The target is an HPt domain-containing protein from Piscirickettsiaceae, and the sequence shown may cover only one of its domains.

Target sequence: MIGNRTQEIIDAIGITNFIELYTLFNATWPVEIKKLQHTNERKLALHKLKGNCYSVGLDLIGKHIESVEDILDHGAESTAREHFSLLIKEIELEQDNIKQLIARY

Starting binder, a nanobody (VHH) numbered sequentially along the chain: QVQLQESGGGLVQPGGSLRLSCAASGRTDGIAGASWFRQAPGKEREFVATAMFNNDSTFYADSVQGRFTVSRDNAKNTVYLQMNSLKPEDTAVYYCAILQLVSENTLRRYWGQGTQVTVSS

A model of the two together, with the target as the first chain:
Amino acid sequence: MIGNRTQEIIDAIGITNFIELYTLFNATWPVEIKKLQHTNERKLALHKLKGNCYSVGLDLIGKHIESVEDILDHGAESTAREHFSLLIKEIELEQDNIKQLIARY
Amino acid sequence: QVQLQESGGGLVQPGGSLRLSCAASGRTDGIAGASWFRQAPGKEREFVATAMFNNDSTFYADSVQGRFTVSRDNAKNTVYLQMNSLKPEDTAVYYCAILQLVSENTLRRYWGQGTQVTVSS
Repeated sequence: MIGNRTQEIIDAIGITNFIELYTLFNATWPVEIKKLQHTNERKLALHKLKGNCYSVGLDLIGKHIESVEDILDHGAESTAREHFSLLIKEIELEQDNIKQLIARY
Repeated sequence: QVQLQESGGGLVQPGGSLRLSCAASGRTDGIAGASWFRQAPGKEREFVATAMFNNDSTFYADSVQGRFTVSRDNAKNTVYLQMNSLKPEDTAVYYCAILQLVSENTLRRYWGQGTQVTVSS
């Protein structure tokens, strides 16, 4: 199982650049979550959210989104919607973890 | 389009306090976060603190944790850095950086010109 890579990203690009990426992530993920309510925006929103998660090293959430994309591709829309609230909780938990990582710099 | 005005620097004795301000004016819609960085002579610029505007999160470097507090006044588009228990190693030029969302997925970073903080007896 591949864990999150946030520490590796901070080490590679530096704290200044990571704070920029993380600021963008925090500004955009709630917008994409709201778009999940609309069938015609849902797939693009999941794709963007997945990319945003990977860009800040939230690989486990990115993999979860890949699972939700597969669920939607197989037509199980109500099952996929159950996962949307789980994604929110996961992101909020990881925001606490990222706060602790940034504090080390 | 966005103009930054930093203020509040100066000379202070060890153990003293200063409050830095960073006021944004002009096209200030879409500001997503603000950060303070500092640069001492001969050293690279380092992170000090950040405030995220959409969820009120604040982040601090270990070297300032518990001594510095970042805050904001939403009505004035102003970010503050309250610096307490100042030490000689806090001596640096302090820079404000504002991150503005200028389109759906594009941030633009603006830097202030810096304000000198000197902690010396």

Every structure and binding outcome described here is a prediction from a computed model, and none is a measurement.

The first mutant carries G33L in CDR1 of the starting binder, which has no reliable placement on the target and so no assignable contacts at G33. Relative to this parent sequence, predicted affinity decreases. The mutant cannot be placed reliably either, so contacts offer no explanation, and G33 is retained.

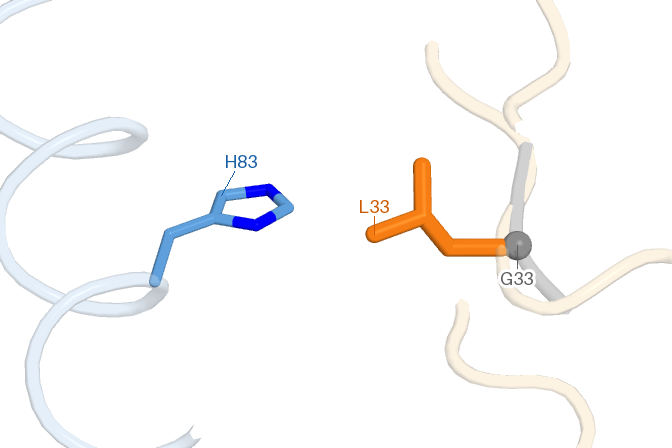
G33L near target H83, with the old binder laid onto the new pose; in the close-ups, the old side chain is gray, the new one orange and target residues blue. Only one of the repeated predictions is pictured each time, with dashes for its possible hydrogen bonds; the text goes by what most predictions agree on, which may be fewer bonds.

N55D replaces a CDR2 asparagine whose contacts are likewise undefined. Upon this substitution, the complex is predicted to form much more readily. The binder now adopts a defined position, with D55 hydrogen bonded to target N26. A carboxylate is a good acceptor for an asparagine amide, and this pairing may help to settle the loop. The N55D mutant becomes the parent sequence.

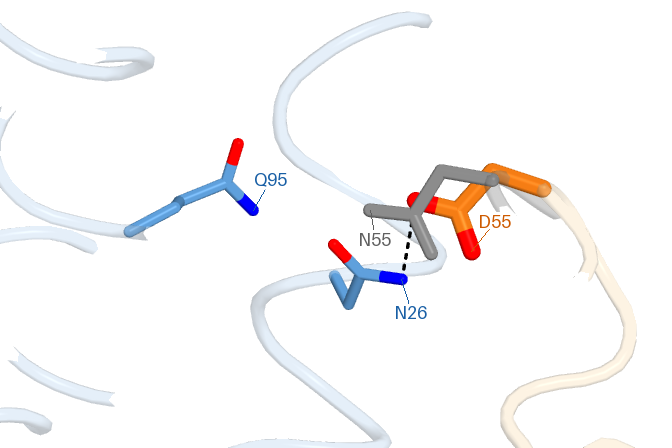
Binder N55D with target N26 and Q95.

F59Y adds a hydroxyl to a CDR2 ring that rests against target Y22, K99 and I102. According to the structural model, the substitution greatly decreases binding. No dependable complex emerges, possibly because the hydroxyl is crowded or loses its water without finding a partner in this largely nonpolar contact. F59 is kept.

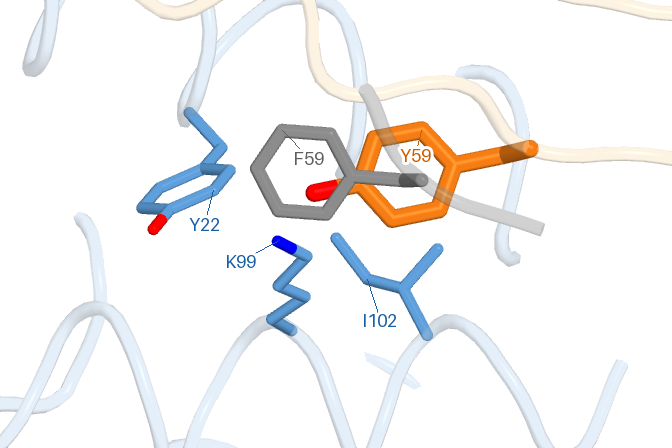
Binder F59Y with target Y22, K99 and I102.

M52Q puts an amide in place of a CDR2 methionine that lies against target Y22 and T23. Predicted affinity for this mutant goes up. Q52 preserves that packing and adds hydrogen bonds to target T23 and N26. Glutamine probably suits the site because it has about the reach of methionine while offering a donor and an acceptor to these polar neighbors. M52Q joins N55D in the parent sequence.

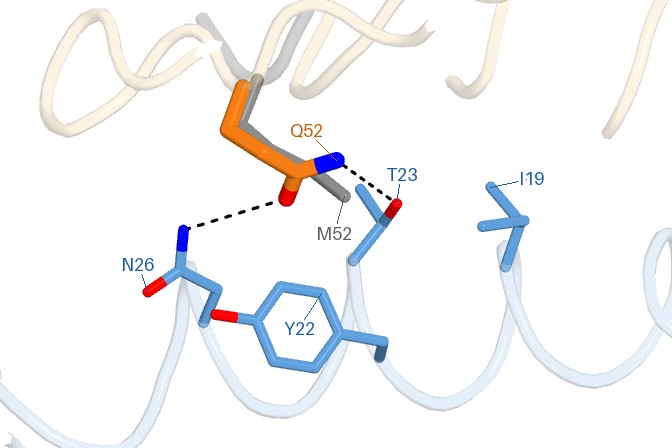
Binder M52Q with target I19, Y22, T23 and N26.

L107F enlarges a CDR3 leucine in contact with target E20, T23 and L24. There is reason to expect that it makes binding much weaker. F107 packs against L24 alone, and in CDR2, Q52 loses its packing with target Y22 while N54 and D55 lose their hydrogen bonds to target N26. These distant losses suggest that the ring fits poorly and shifts the whole binder. L107 stays.

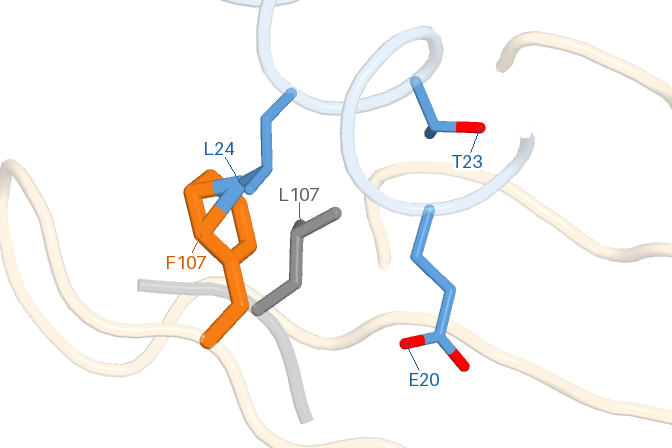
Binder L107F with target E20, T23 and L24.

Q52H exchanges the glutamine that packs against target Y22 and T23 and hydrogen bonds to T23 and N26. Compared with the parent sequence, computed affinity decreases. H52 keeps these interactions and also packs against N26, but binder L99 loses contact with target I19. The rigid ring may satisfy its own partners at the expense of nearby packing, and it is not carried forward.

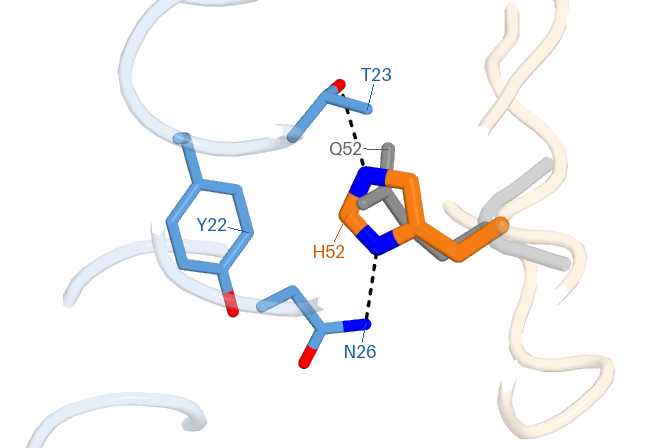
Binder Q52H with target Y22, T23 and N26.

F59R introduces a flexible, positively charged side chain where phenylalanine meets target Y22, K99 and I102. With this substitution, the complex is expected to form far less readily. The model no longer settles on a binding orientation. Arginine presumably gives up the fit of the phenyl ring and brings a like charge near target K99. The parent sequence keeps F59.

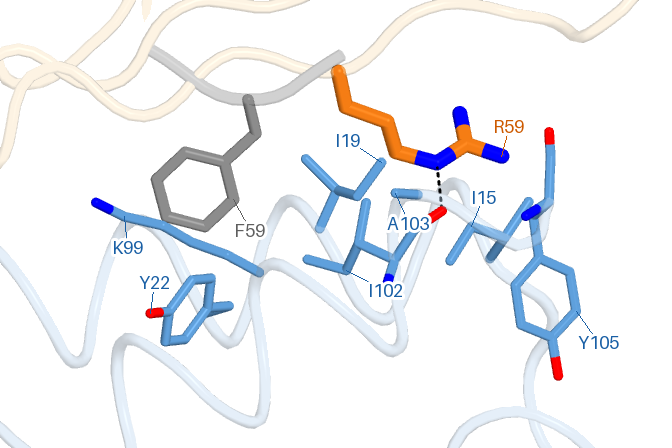
Binder F59R with surrounding target residues, including I19, Y22, K99 and I102.

A32G removes the methyl group of a CDR1 alanine that only grazes target T23. In the model, this sharply decreases binding, and the binder's position becomes uncertain. So slight a contact hardly accounts for the effect, although the added backbone freedom of glycine could unsettle the loop. A32 is retained.

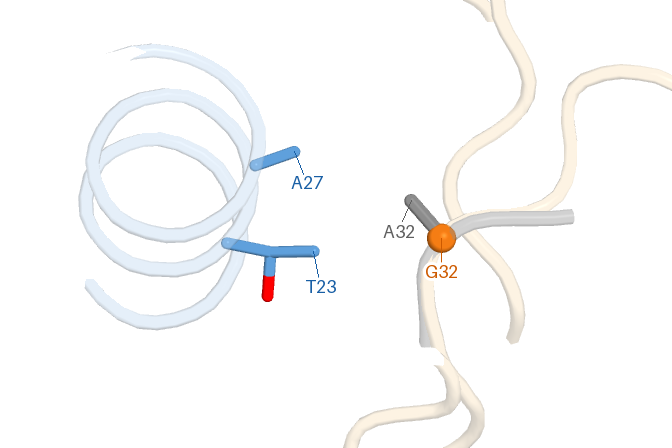
Binder A32G, laid onto the parent's pose, with target T23 and A27.

D55Q substitutes a longer, neutral side chain for the aspartate that hydrogen bonds to target N26. Predicted affinity for the mutant goes down. Q55 bonds to the backbone of N26, and both Q55 and Q52 pack against that residue. However, binder N54 loses its hydrogen bond and packing with N26, and the binder's T58 backbone loses its bond to target K99. The extra length seems to rearrange CDR2, and D55 remains in the parent sequence.

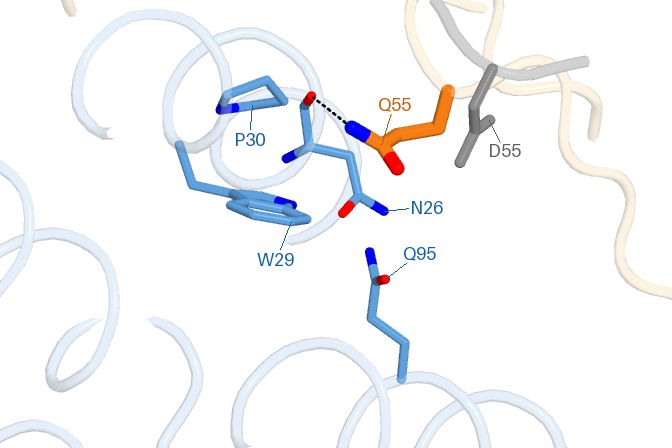
Binder D55Q with target N26, W29, P30 and Q95.

G33D places a carboxylate at a CDR1 glycine that makes marginal contact with target T23. Binding is expected to become much weaker, and no trustworthy arrangement of the complex is found. Since leucine is also unfavorable here, albeit in the starting background, the position may lack room for a sizable side chain or need the backbone conformation of glycine. G33 is kept.

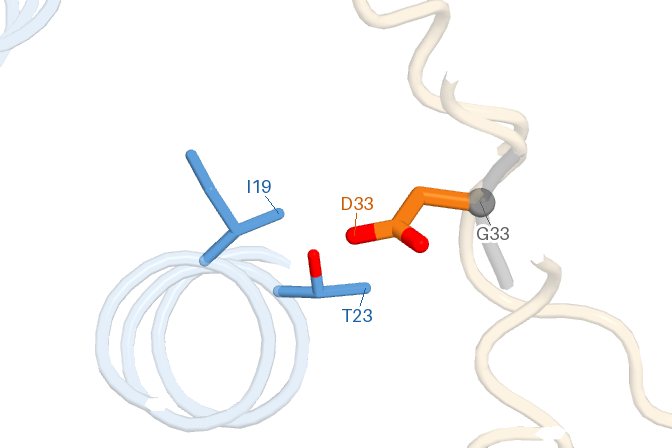
Binder G33D, laid onto the parent's pose, with target I19 and T23.

T50A trims a CDR2 threonine that lightly touches target I19. Modeled affinity decreases greatly relative to the parent sequence. A50 has no persistent target contact, binder Q52 loses its packing with target Y22, and binder N54 and D55 lose their hydrogen bonds to target N26. Threonine may therefore support the geometry of CDR2 more than its small direct contact implies. T50 stays.

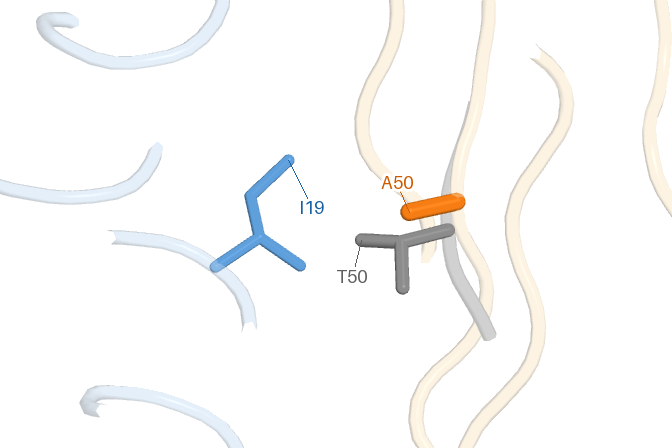
Binder T50A with target I19.

Q52D puts a shorter, charged residue where glutamine engages target Y22, T23 and N26. Upon this substitution, the complex is predicted to form much less readily. The mutant lacks a well-defined binding mode. Aspartate probably cannot span the same distance, cannot donate a side-chain hydrogen bond, and is costly to bury. The parent sequence is unchanged.

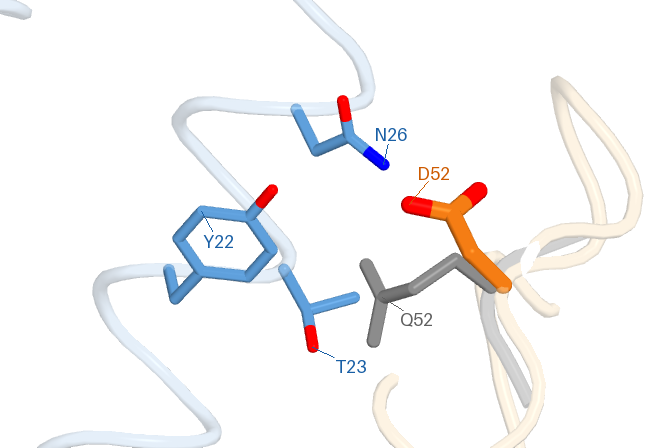
Binder Q52D, laid onto the parent's pose, with target Y22, T23 and N26.

Q52L replaces the same glutamine, a hydrogen-bond partner of target T23 and N26, with a branched hydrocarbon. According to the structural model, this strongly decreases binding. L52 packs against target Y22, T23 and N26 without hydrogen bonding, and the bond from the binder's T58 backbone to target K99 disappears. Packing alone appears insufficient to match glutamine, and branching may add a penalty, given that nonpolar but unbranched methionine supports a defined complex. Q52 is retained.

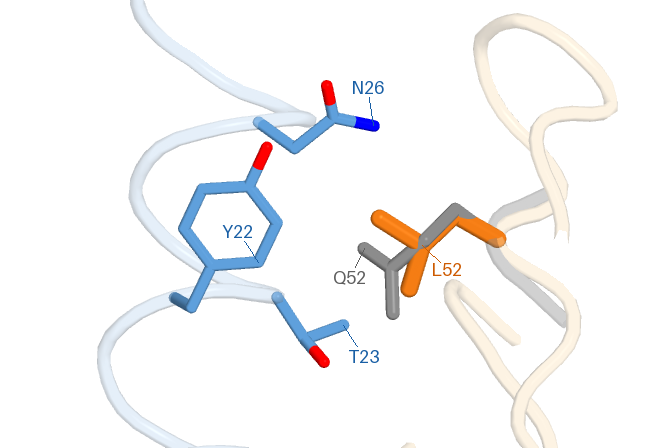
Binder Q52L with target Y22, T23 and N26.

L99Y introduces an aromatic ring at a CDR3 leucine that sits against target I19, E20 and T23. Predicted affinity for this mutant goes up. Y99 covers the same residues, and binder R109 gains a hydrogen bond to the backbone of target T16. Meanwhile, binder N54 loses its hydrogen bond and packing with target N26, and the T58 backbone loses its bond to target K99. The broader side chain may seat CDR3 well enough to outweigh those losses. L99Y enters the parent sequence alongside M52Q and N55D.

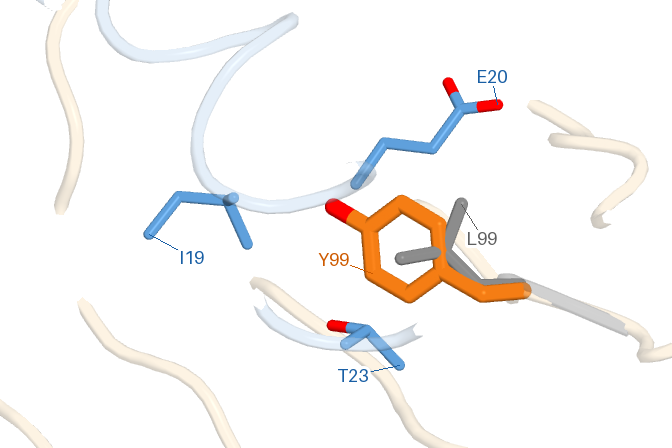
Binder L99Y with target I19, E20 and T23.

N105R lengthens and adds positive charge to a CDR3 residue that brushes target L24 and T28. There is reason to expect that binding becomes neither appreciably stronger nor weaker. R105 makes only glancing contact with target L24 and K48, consistent with a peripheral position where neither side chain contributes much. The substitution is not adopted.

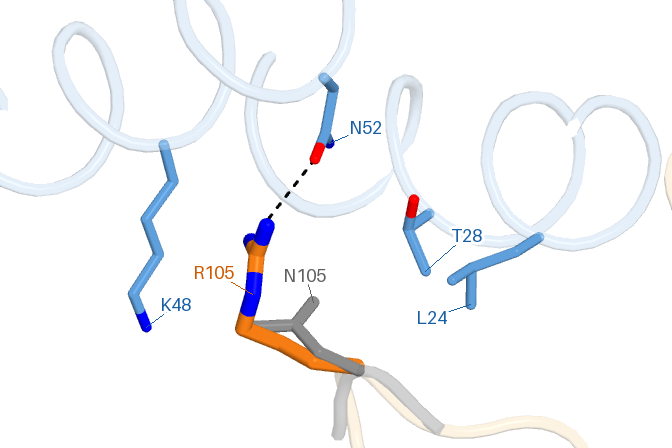
Binder N105R with target L24, T28, K48 and N52.

L107I moves the branch point of the leucine lying against target E20, T23 and L24. With the parent sequence as reference, predicted affinity is roughly maintained. I107 reaches the same residues, and the binder's T58 backbone regains its hydrogen bond to target K99 without evident net benefit. An aliphatic side chain of equal size apparently serves as well, and L107 is kept.

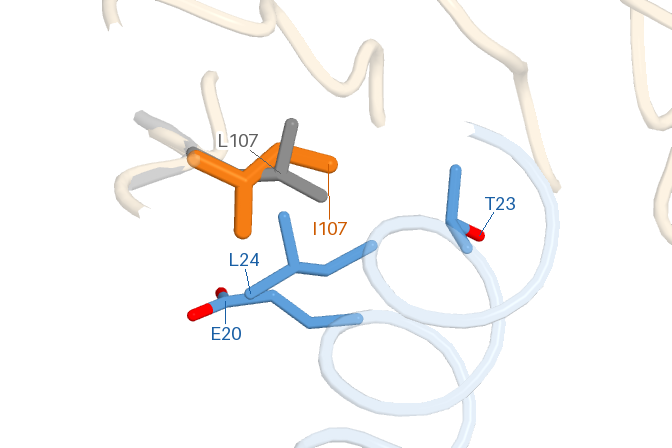
Binder L107I with target E20, T23 and L24.

A32L enlarges the CDR1 alanine, which in the current parent sequence skims target T23 and A27. The complex is predicted to form about as readily as before. L32 packs against A27, binder E104 is no longer close to the like-charged target E32, and binder R109 loses its bond to the target T16 backbone. These gains and losses may cancel. A32 remains.

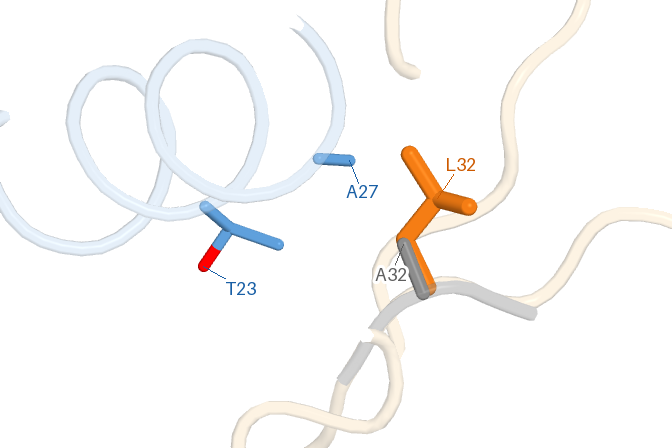
Binder A32L with target T23 and A27.

L107V shortens the CDR3 leucine that spans target E20, T23 and L24. According to the model, it leaves binding essentially unaffected. V107 keeps the packing against E20 and L24 but not T23, suggesting that the T23 contact is dispensable at this position when the side chain is compact and aliphatic. The parent sequence retains L107.

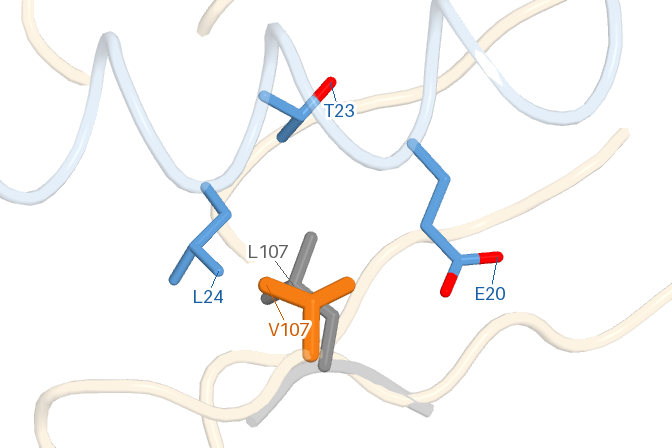
Binder L107V with target E20, T23 and L24.

The best design overall combines M52Q, N55D and L99Y. It is predicted to bind far better than the starting nanobody, and its interface is modeled with confidence.

Final sequence: QVQLQESGGGLVQPGGSLRLSCAASGRTDGIAGASWFRQAPGKEREFVATAQFNDDSTFYADSVQGRFTVSRDNAKNTVYLQMNSLKPEDTAVYYCAIYQLVSENTLRRYWGQGTQVTVSS

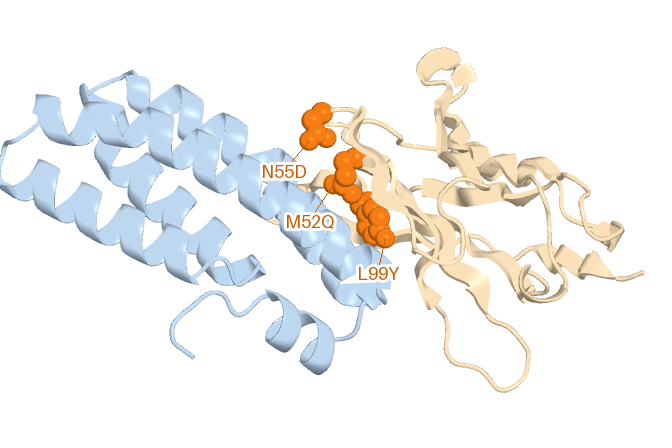
The whole final complex, with the target in pale blue, the binder in pale orange and the side chains that differ from the start as orange spheres.

The predictions favor a binder that covers the helical target surface around I19, Y22, T23 and L24 and supplies polar partners for T23 and N26. In CDR2, this means a short acceptor, D55, for target N26, and a long, flexible amide, Q52, which in the final model packs against target Y22 and T23 and hydrogen bonds to T23. Binder N54 bonds to the N26 backbone, T50 rests on target I19, and an unsubstituted phenyl ring at position 59 meets target Y22, K99 and I102.

In CDR3, the models prefer tyrosine to leucine at position 99 and accept leucine, isoleucine or valine at 107. Binder R109 and E104 form salt bridges with target E20 and K48, respectively. In the framework, F37, F47 and W111 together cover target I15, T16, I19 and I102, and D62 meets target A103. These charged and framework positions are not varied, so their preferences are untested.

The predictions disfavor leucine or aspartate at binder position 33, glycine at 32, alanine at 50, histidine, aspartate or leucine at 52, asparagine or glutamine at 55, tyrosine or arginine at 59, and phenylalanine at 107. They also favor caution at lightly contacting positions: N105R and A32L are tolerated, whereas A32G, G33D and T50A each carry a large predicted cost.